# Substitutions in a minibinder against a SinR family protein

The target was a SinR family protein from Pseudomonadota.

Target sequence: MANNLHISYDLMDPGQNYDAVIKAIKGLGSWAKVHKSFWYVNSKHSAGEARDIVWRAMDRNDKLYVVDATNNVAAWQNLSDEVSDHIRDQWSK

Starting binder sequence: SLSGMNERERIFALIEQAQNEFAPYHAALVEKYKGNSAAMEELDVSEDAAEMFFDLLVEHVENDKITEEQAREYLRMFRRRMMGQ

Here is the predicted structure of the unmutated complex.
């Protein structure tokens, strides 16, 4: 049974290696980029494990927040059809 | 021509120039490596990383947190890292 993770961050330095941060998030599972700094991931990892994995790629000045919303509900407004369809498809898996 | 622009306008022009360079560069790689799943994953990462970089750089300009000299250095780093220059 996978977890429904929400991942949010603030990055501070334009010179940072964003490839590593993006790769870490996408490596957690079946992802959708909800908006600029906010991701949904259907993941085998707990929120704490996901936080640790993503944080390794981040700068000490950055901010990271991970929520496991498994067995709960989500609602949204004005997201693309692609993102919306992906979240709906994955939420019960 | 940059002669009639203030610093903020020049920085936005530099960002736009880099975006206009990256988009076709990335698109050409996507076409070249179509069908190679590992390469396509890396290209997908690169696209999101570029978006994140440009969004952050724009935010710095909008908040008057960056000089033209700093913007040029960040864009040089971006081109080297993301476009192999």
């Amino acid at each position: 049974m996978a977890n429904n993770l929400h991942i949010s961050y603030d990055l501070m330095d334009p010179g940072q290696n964003y490839d590593a941060v993006i790769k870490a998030i996408k490596g957690l599972g079946s992802w959708a980029k909800v908006h600029k700094s906010f991701w949904y991931v259907n993941s085998k990892h707990s929120a704490g494990e996901a936080r640790d994995i993503v944080w390794r790629a981040m700068d000490r000045n950055d901010k990271l927040y991970v929520v496991d919303a498994t067995n709960n509900v989500a609602a949204w407004q004005n997201l693309s059809d692609e993102v919306s369809d992906h979240i709906r498809d994955q939420w019960s898996k | 021509s940059l002669s009639g622009m203030n610093e903020r306008e020049r920085i936005f022009a530099l960002i736009e120039q880099a975006q206009n360079e990256f988009a076709p560069y990335h698109a050409a790689l996507v076409e070249k490596y179509k069908g190679n799943s590992a390469a396509m994953e890396e290209l997908d990462v690169s696209e999101d990383a570029a978006e994140m970089f440009f969004d952050l750089l724009v935010e710095h300009v909008e908040n008057d947190k960056i000089t033209e000299e700093q913007a040029r250095e960040y864009l040089r780093m971006f081109r080297r890292r993301m476009m192999g220059q």

All structures and binding effects described here were predicted by computation, and none was measured.

## E41M

E41M was predicted to be neutral. Binder residue 41, in helix 2, made no lasting contact with the target as glutamate or as methionine, so the nonpolar side chain apparently found no partner. The starting design remained the running best.

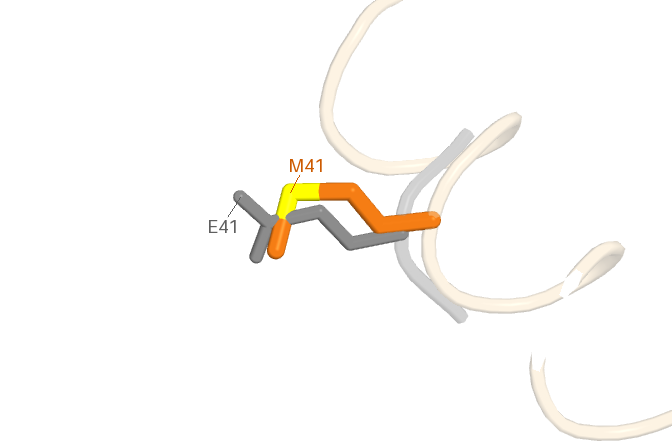
E41M is shown with the old side chain in gray and the new in orange; target residues, blue in other close-ups, are too distant to appear. Throughout, dashed lines are the polar contacts of just the one model drawn; the discussion ignores those that don't recur across predictions.

## E42K/F53E

The E42K/F53E mutant ranked worse and was dropped. In binder helix 2, Glu42 had formed a salt bridge with target Lys23, while Phe53 lay against target Pro14 and Tyr18. The mutant could not be placed reliably on the target. Charge repulsion at 42 and lost hydrophobic packing at 53 were both plausible causes.

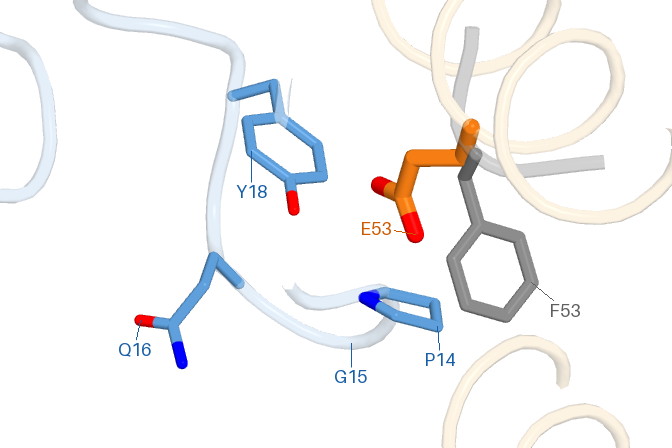
The F53E half of the pair is shown with target Pro14, Gly15, Gln16 and Tyr18.

## F53E

F53E alone was also predicted to impair binding and was discarded. Again no dependable complex emerged, so this substitution was harmful even without E42K. A carboxylate is costly to remove from water and was probably a poor replacement for a phenyl ring beside target Pro14 and Tyr18.

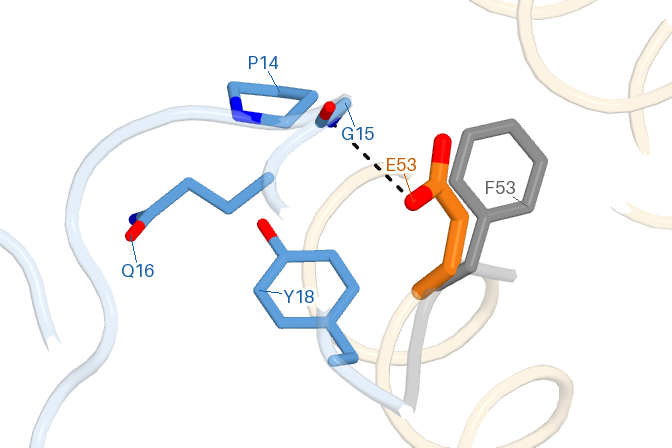
F53E appears beside target Pro14, Gly15, Gln16 and Tyr18.

## D55E

D55E left the ranking about the same and was not adopted. Both acids at this helix 2 position touched Lys36 in a target loop, suggesting that the extra methylene was tolerated but added little.

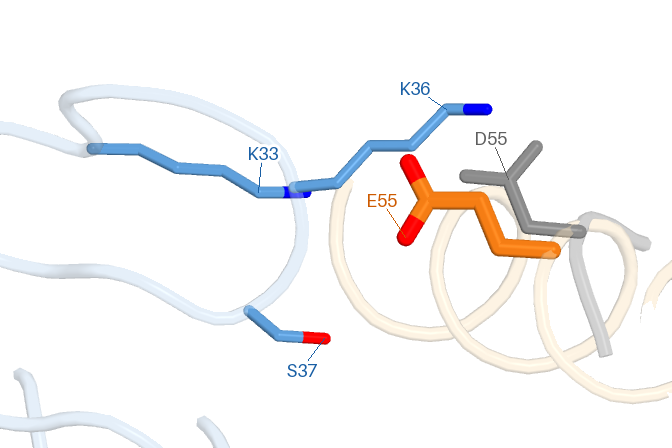
D55E is shown with target Lys33, Lys36 and Ser37.

## V45Q/S46H

V45Q/S46H was predicted to be deleterious, so the starting design stayed. Binder Val45 had rested against target Asp19, Ile22 and Lys23, while binder Ser46 only grazed that aspartate. The mutant's placement was uncertain. Larger polar side chains may have fitted poorly against the target helix, but neither substitution could be singled out.

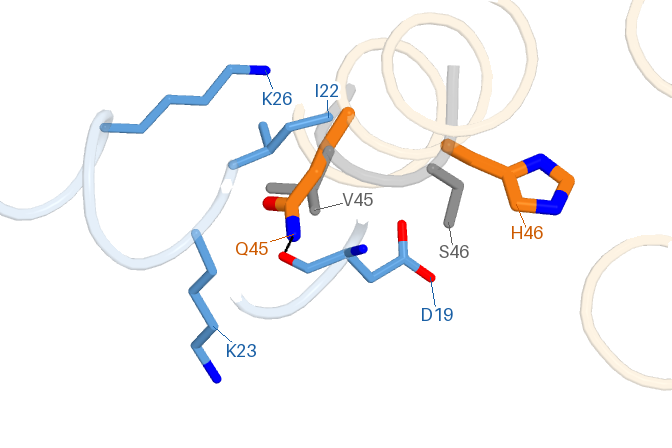
V45Q/S46H is shown near target Asp19, Ile22, Lys23 and Lys26.

## M52E

M52E was predicted to improve binding and became the running best. Met52, in binder helix 2, had nestled among target Tyr9, Leu11, Tyr18 and Ile22. Glutamate kept that packing apart from Ile22 and added hydrogen bonds to target Tyr9 and Ser37. This seemingly hydrophobic site thus offered polar partners, which probably compensated for taking in a charge.

Nearby contacts adjusted as well. Binder Asp48 exchanged packing against target Ile22 for Lys26, binder Met82 reached target Tyr18, and binder Val45 and Leu56 lost target Asp19 and Asp13, respectively.

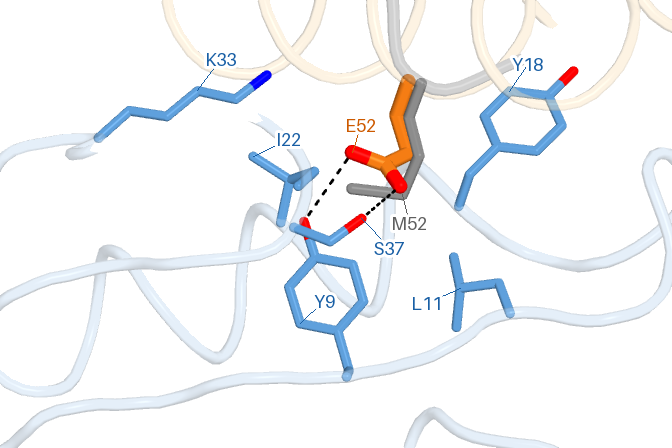
M52E is shown among target Tyr9, Leu11, Tyr18, Ile22, Lys33 and Ser37.

## S46A/D48W

Added to the M52E design, S46A/D48W ranked worse and was set aside. Binder Asp48 had made a salt bridge with target Lys26 and touched target Trp39, whereas binder Ser46 had no regular partner. No reliable bound arrangement was found for the mutant. Trading the salt bridge for a bulky indole may have hurt, although S46A could also have contributed.

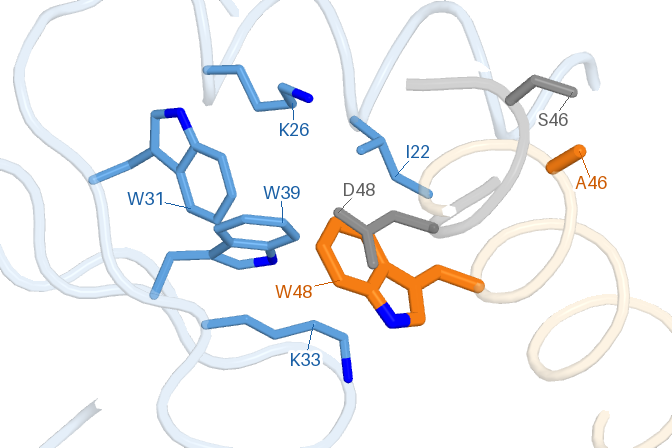
S46A/D48W is shown with target Ile22, Lys26, Trp31, Lys33 and Trp39.

## E41M/D48W

E41M/D48W was predicted to be beneficial, and both substitutions joined M52E in the running best. The binder shifted on the target. Its Met41, unlike the unengaged glutamate, met target Trp31, Ala32 and His86. Its Trp48 lay along target Lys33, His35 and Lys36 instead of the aspartate's partners, Lys26 and Trp39. A broad indole can suit such a surface of lysine methylenes and a histidine ring.

Binder Glu42 switched its salt bridge from target Lys23 to Lys26, which binder Asp44 released, and also touched target Trp31. Binder Met40 reached target Glu82. Since E41M had been neutral in the starting design and D48W had ranked worse alongside S46A, the two may have cooperated to support the new position.

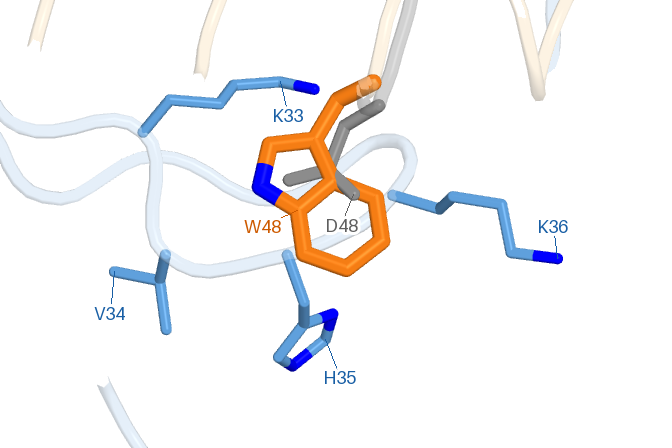
D48W is shown with target Lys33, Val34, His35 and Lys36, with the old binder superimposed on the new pose.

## E52D

E52D ranked far worse, and Glu52 was retained. In the shifted complex, this binder glutamate hydrogen-bonded to target Tyr9 and the Ser37 backbone and formed a salt bridge with target Lys33. The aspartate mutant gave no trustworthy complex. With the charge unchanged, the likely problem was reach: a side chain one methylene shorter may not have met those partners together.

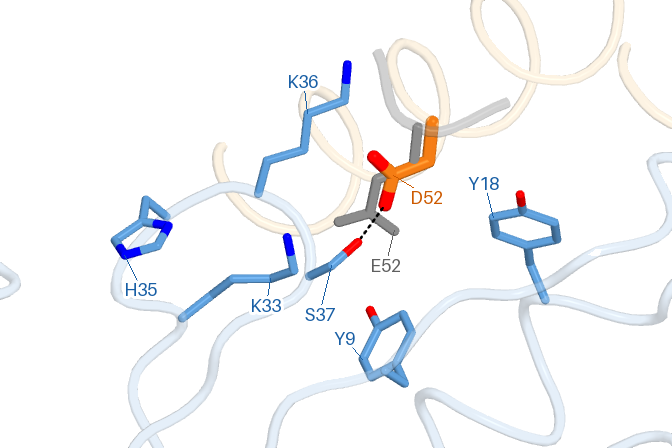
E52D is shown among target Tyr9, Tyr18, Lys33, His35, Lys36 and Ser37.

## F53V

F53V was predicted to be strongly deleterious and was rejected. Binder Phe53 by then only brushed target Pro14 and Tyr18. Valine packed against that tyrosine, but the binder moved: its Met40 lost target Glu82, and its Met41 lost target Trp31 and Ala32. Earlier salt bridges returned, from binder Glu42 and Asp44 to target Lys23 and Lys26, respectively.

With both glutamate and valine ranking worse, the large ring seemed to help seat the helix more than its light contacts implied.

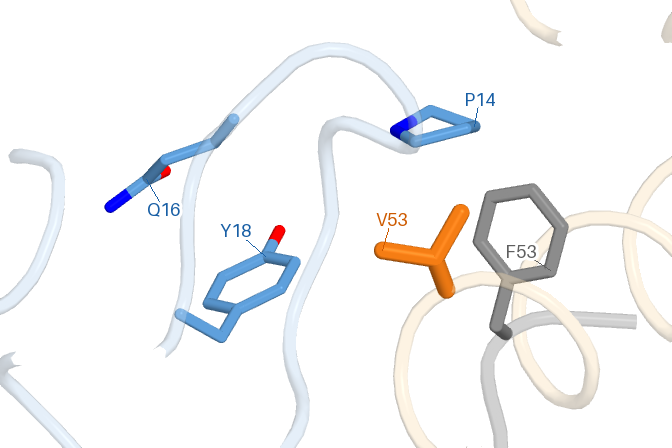
F53V appears beside target Pro14, Gln16 and Tyr18.

## A49L

A49L ranked better and was carried forward. In binder helix 2, Ala49 had scarcely reached target Ile22 and Lys33, whereas leucine packed against Ile22. The larger aliphatic side chain probably filled space beside this hydrophobic residue, outweighing the contacts that binder Val45 lost with target Ile22 and Lys26.

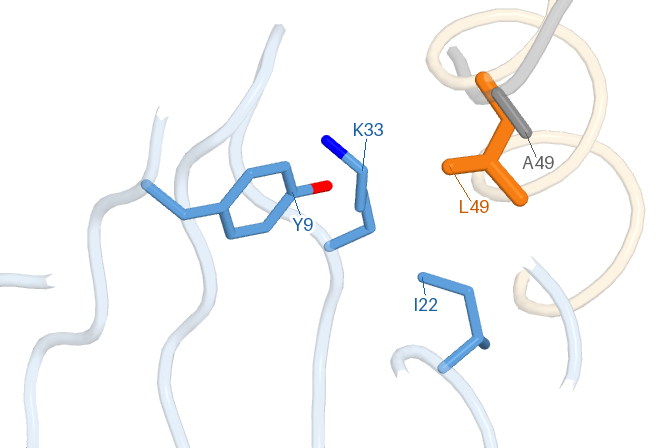
A49L is shown with target Tyr9, Ile22 and Lys33.

## S46A

On its own, S46A was predicted to impair binding, so serine stayed. Neither side chain at binder position 46 engaged the target consistently, and the contacts did not explain the result. It did give further reason not to blame the earlier S46A/D48W outcome on tryptophan alone.

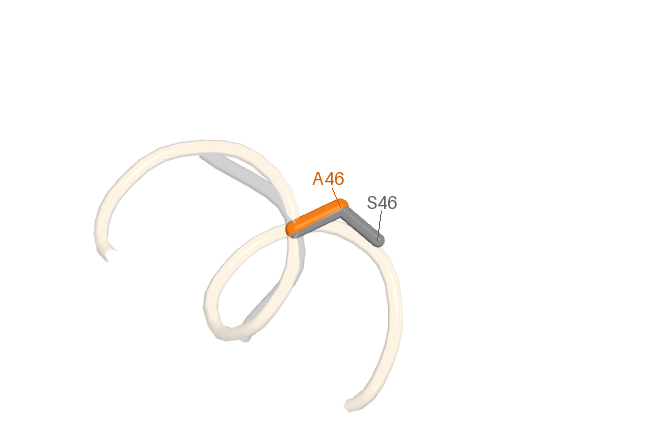
S46A is shown with no target residue near enough to draw.

## R81V

R81V was predicted to impair binding severely and was not kept. Arg81, in binder helix 3, had lain against target Tyr18 and Asp19, and the mutant had no well-defined position on the target. Short, branched valine probably could not span that gap. It also removed a positive charge near the aspartate and generally favors helices less than arginine does.

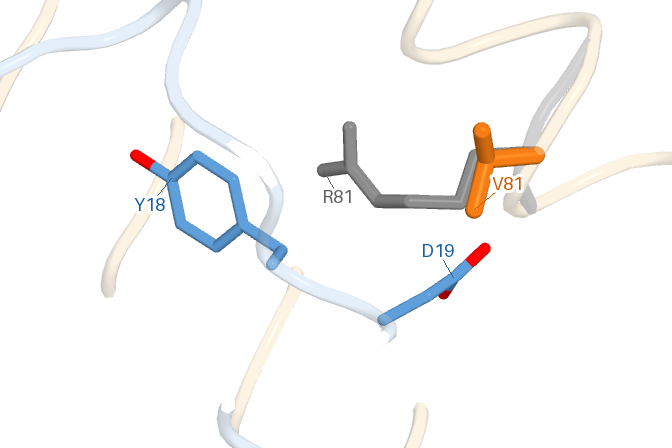
R81V is shown with target Tyr18 and Asp19, with the mutant superimposed on the earlier design's pose.

## M41E

The reversion M41E ranked far worse, leaving the running best unchanged. Binder Met41 had packed against target Ala32 and His86, while glutamate offered only a hydrogen bond to His86, apparently a poor exchange for nonpolar contact. This mutant isolated the importance of Met41. The same choice of residues had made no difference in the starting design, presumably because position 41 did not yet meet the target.

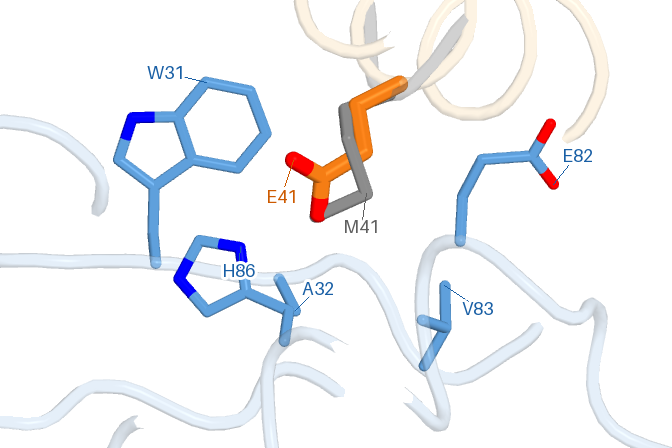
M41E is shown among target Trp31, Ala32, Glu82, Val83 and His86.

## E51S

E51S was predicted to be deleterious and was dropped. Glu51, in binder helix 2, had rested against target Lys36, and serine made a hydrogen bond to that lysine instead. The longer, negatively charged side chain may have suited this lysine-rich surface better than a small neutral one.

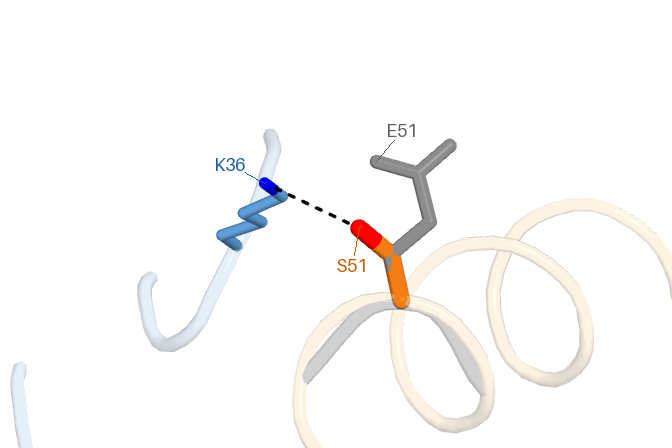
E51S appears next to target Lys36.

## A13V/Q70E

A13V/Q70E ranked worse and was not adopted. Binder positions 13, in helix 1, and 70, in helix 3, had no persistent target contact before or after. Even so, binder Phe53 lost target Pro14, and binder Met77 lost target Gly15. An indirect effect on the binder's helix packing was possible, but it could not be assigned to either substitution.

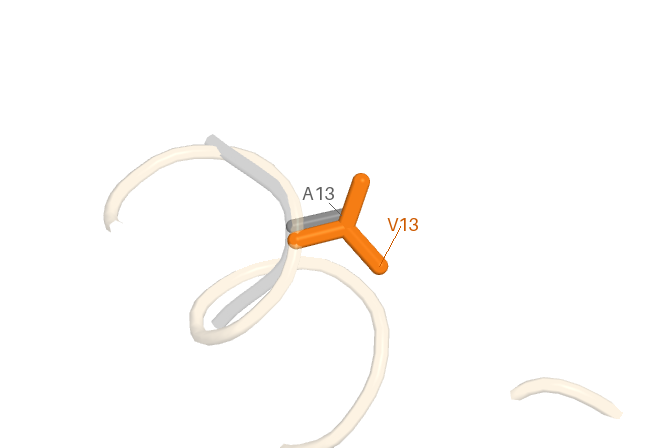
A13V is shown with no target residue within drawing range.

## The design with E41M/D48W/A49L/M52E

The overall best design carried E41M/D48W/A49L/M52E. It ranked far better than the starting design, and its interface was predicted with confidence.

Final binder sequence: SLSGMNERERIFALIEQAQNEFAPYHAALVEKYKGNSAAMMELDVSEWLAEEFFDLLVEHVENDKITEEQAREYLRMFRRRMMGQ

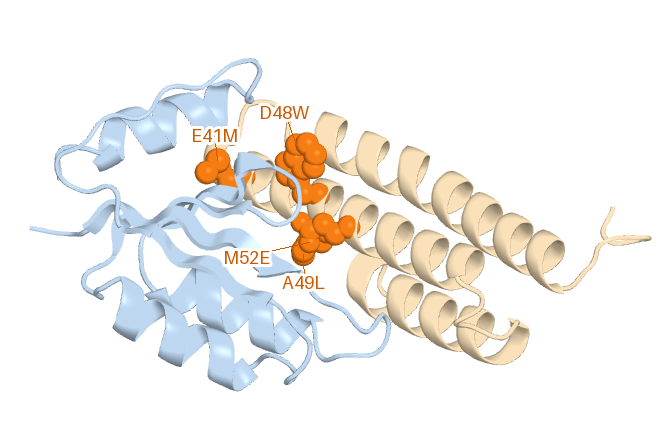
The whole complex is shown with the target in pale blue, the binder in pale orange and the E41M/D48W/A49L/M52E side chains as orange spheres.

## What the predictions favored

The predictions favored an interface carried mainly by binder helix 2. Position 52 did best as glutamate, long enough to reach target Tyr9, Lys33 and Ser37. Nonpolar side chains were preferred at 41, with methionine against target Ala32 and His86, and at 49, with leucine against target Ile22. Binder Trp48 covered target Lys33, His35 and Lys36, although its contribution was never isolated. Beside target Lys36, glutamate was preferred to serine at binder position 51, while either acid served at 55 in the starting design.

Near target Pro14, Tyr18 and Asp19, the predictions favored keeping the binder's aromatic Phe53 and the long, basic Arg81 of helix 3. They argued against shortening the side chains at 51, 52, 53 or 81, and against glutamate at 53 or, once the binder had shifted, at 41. Positions outside the interface also called for care, since S46A and A13V/Q70E ranked worse despite lacking any lasting target contact.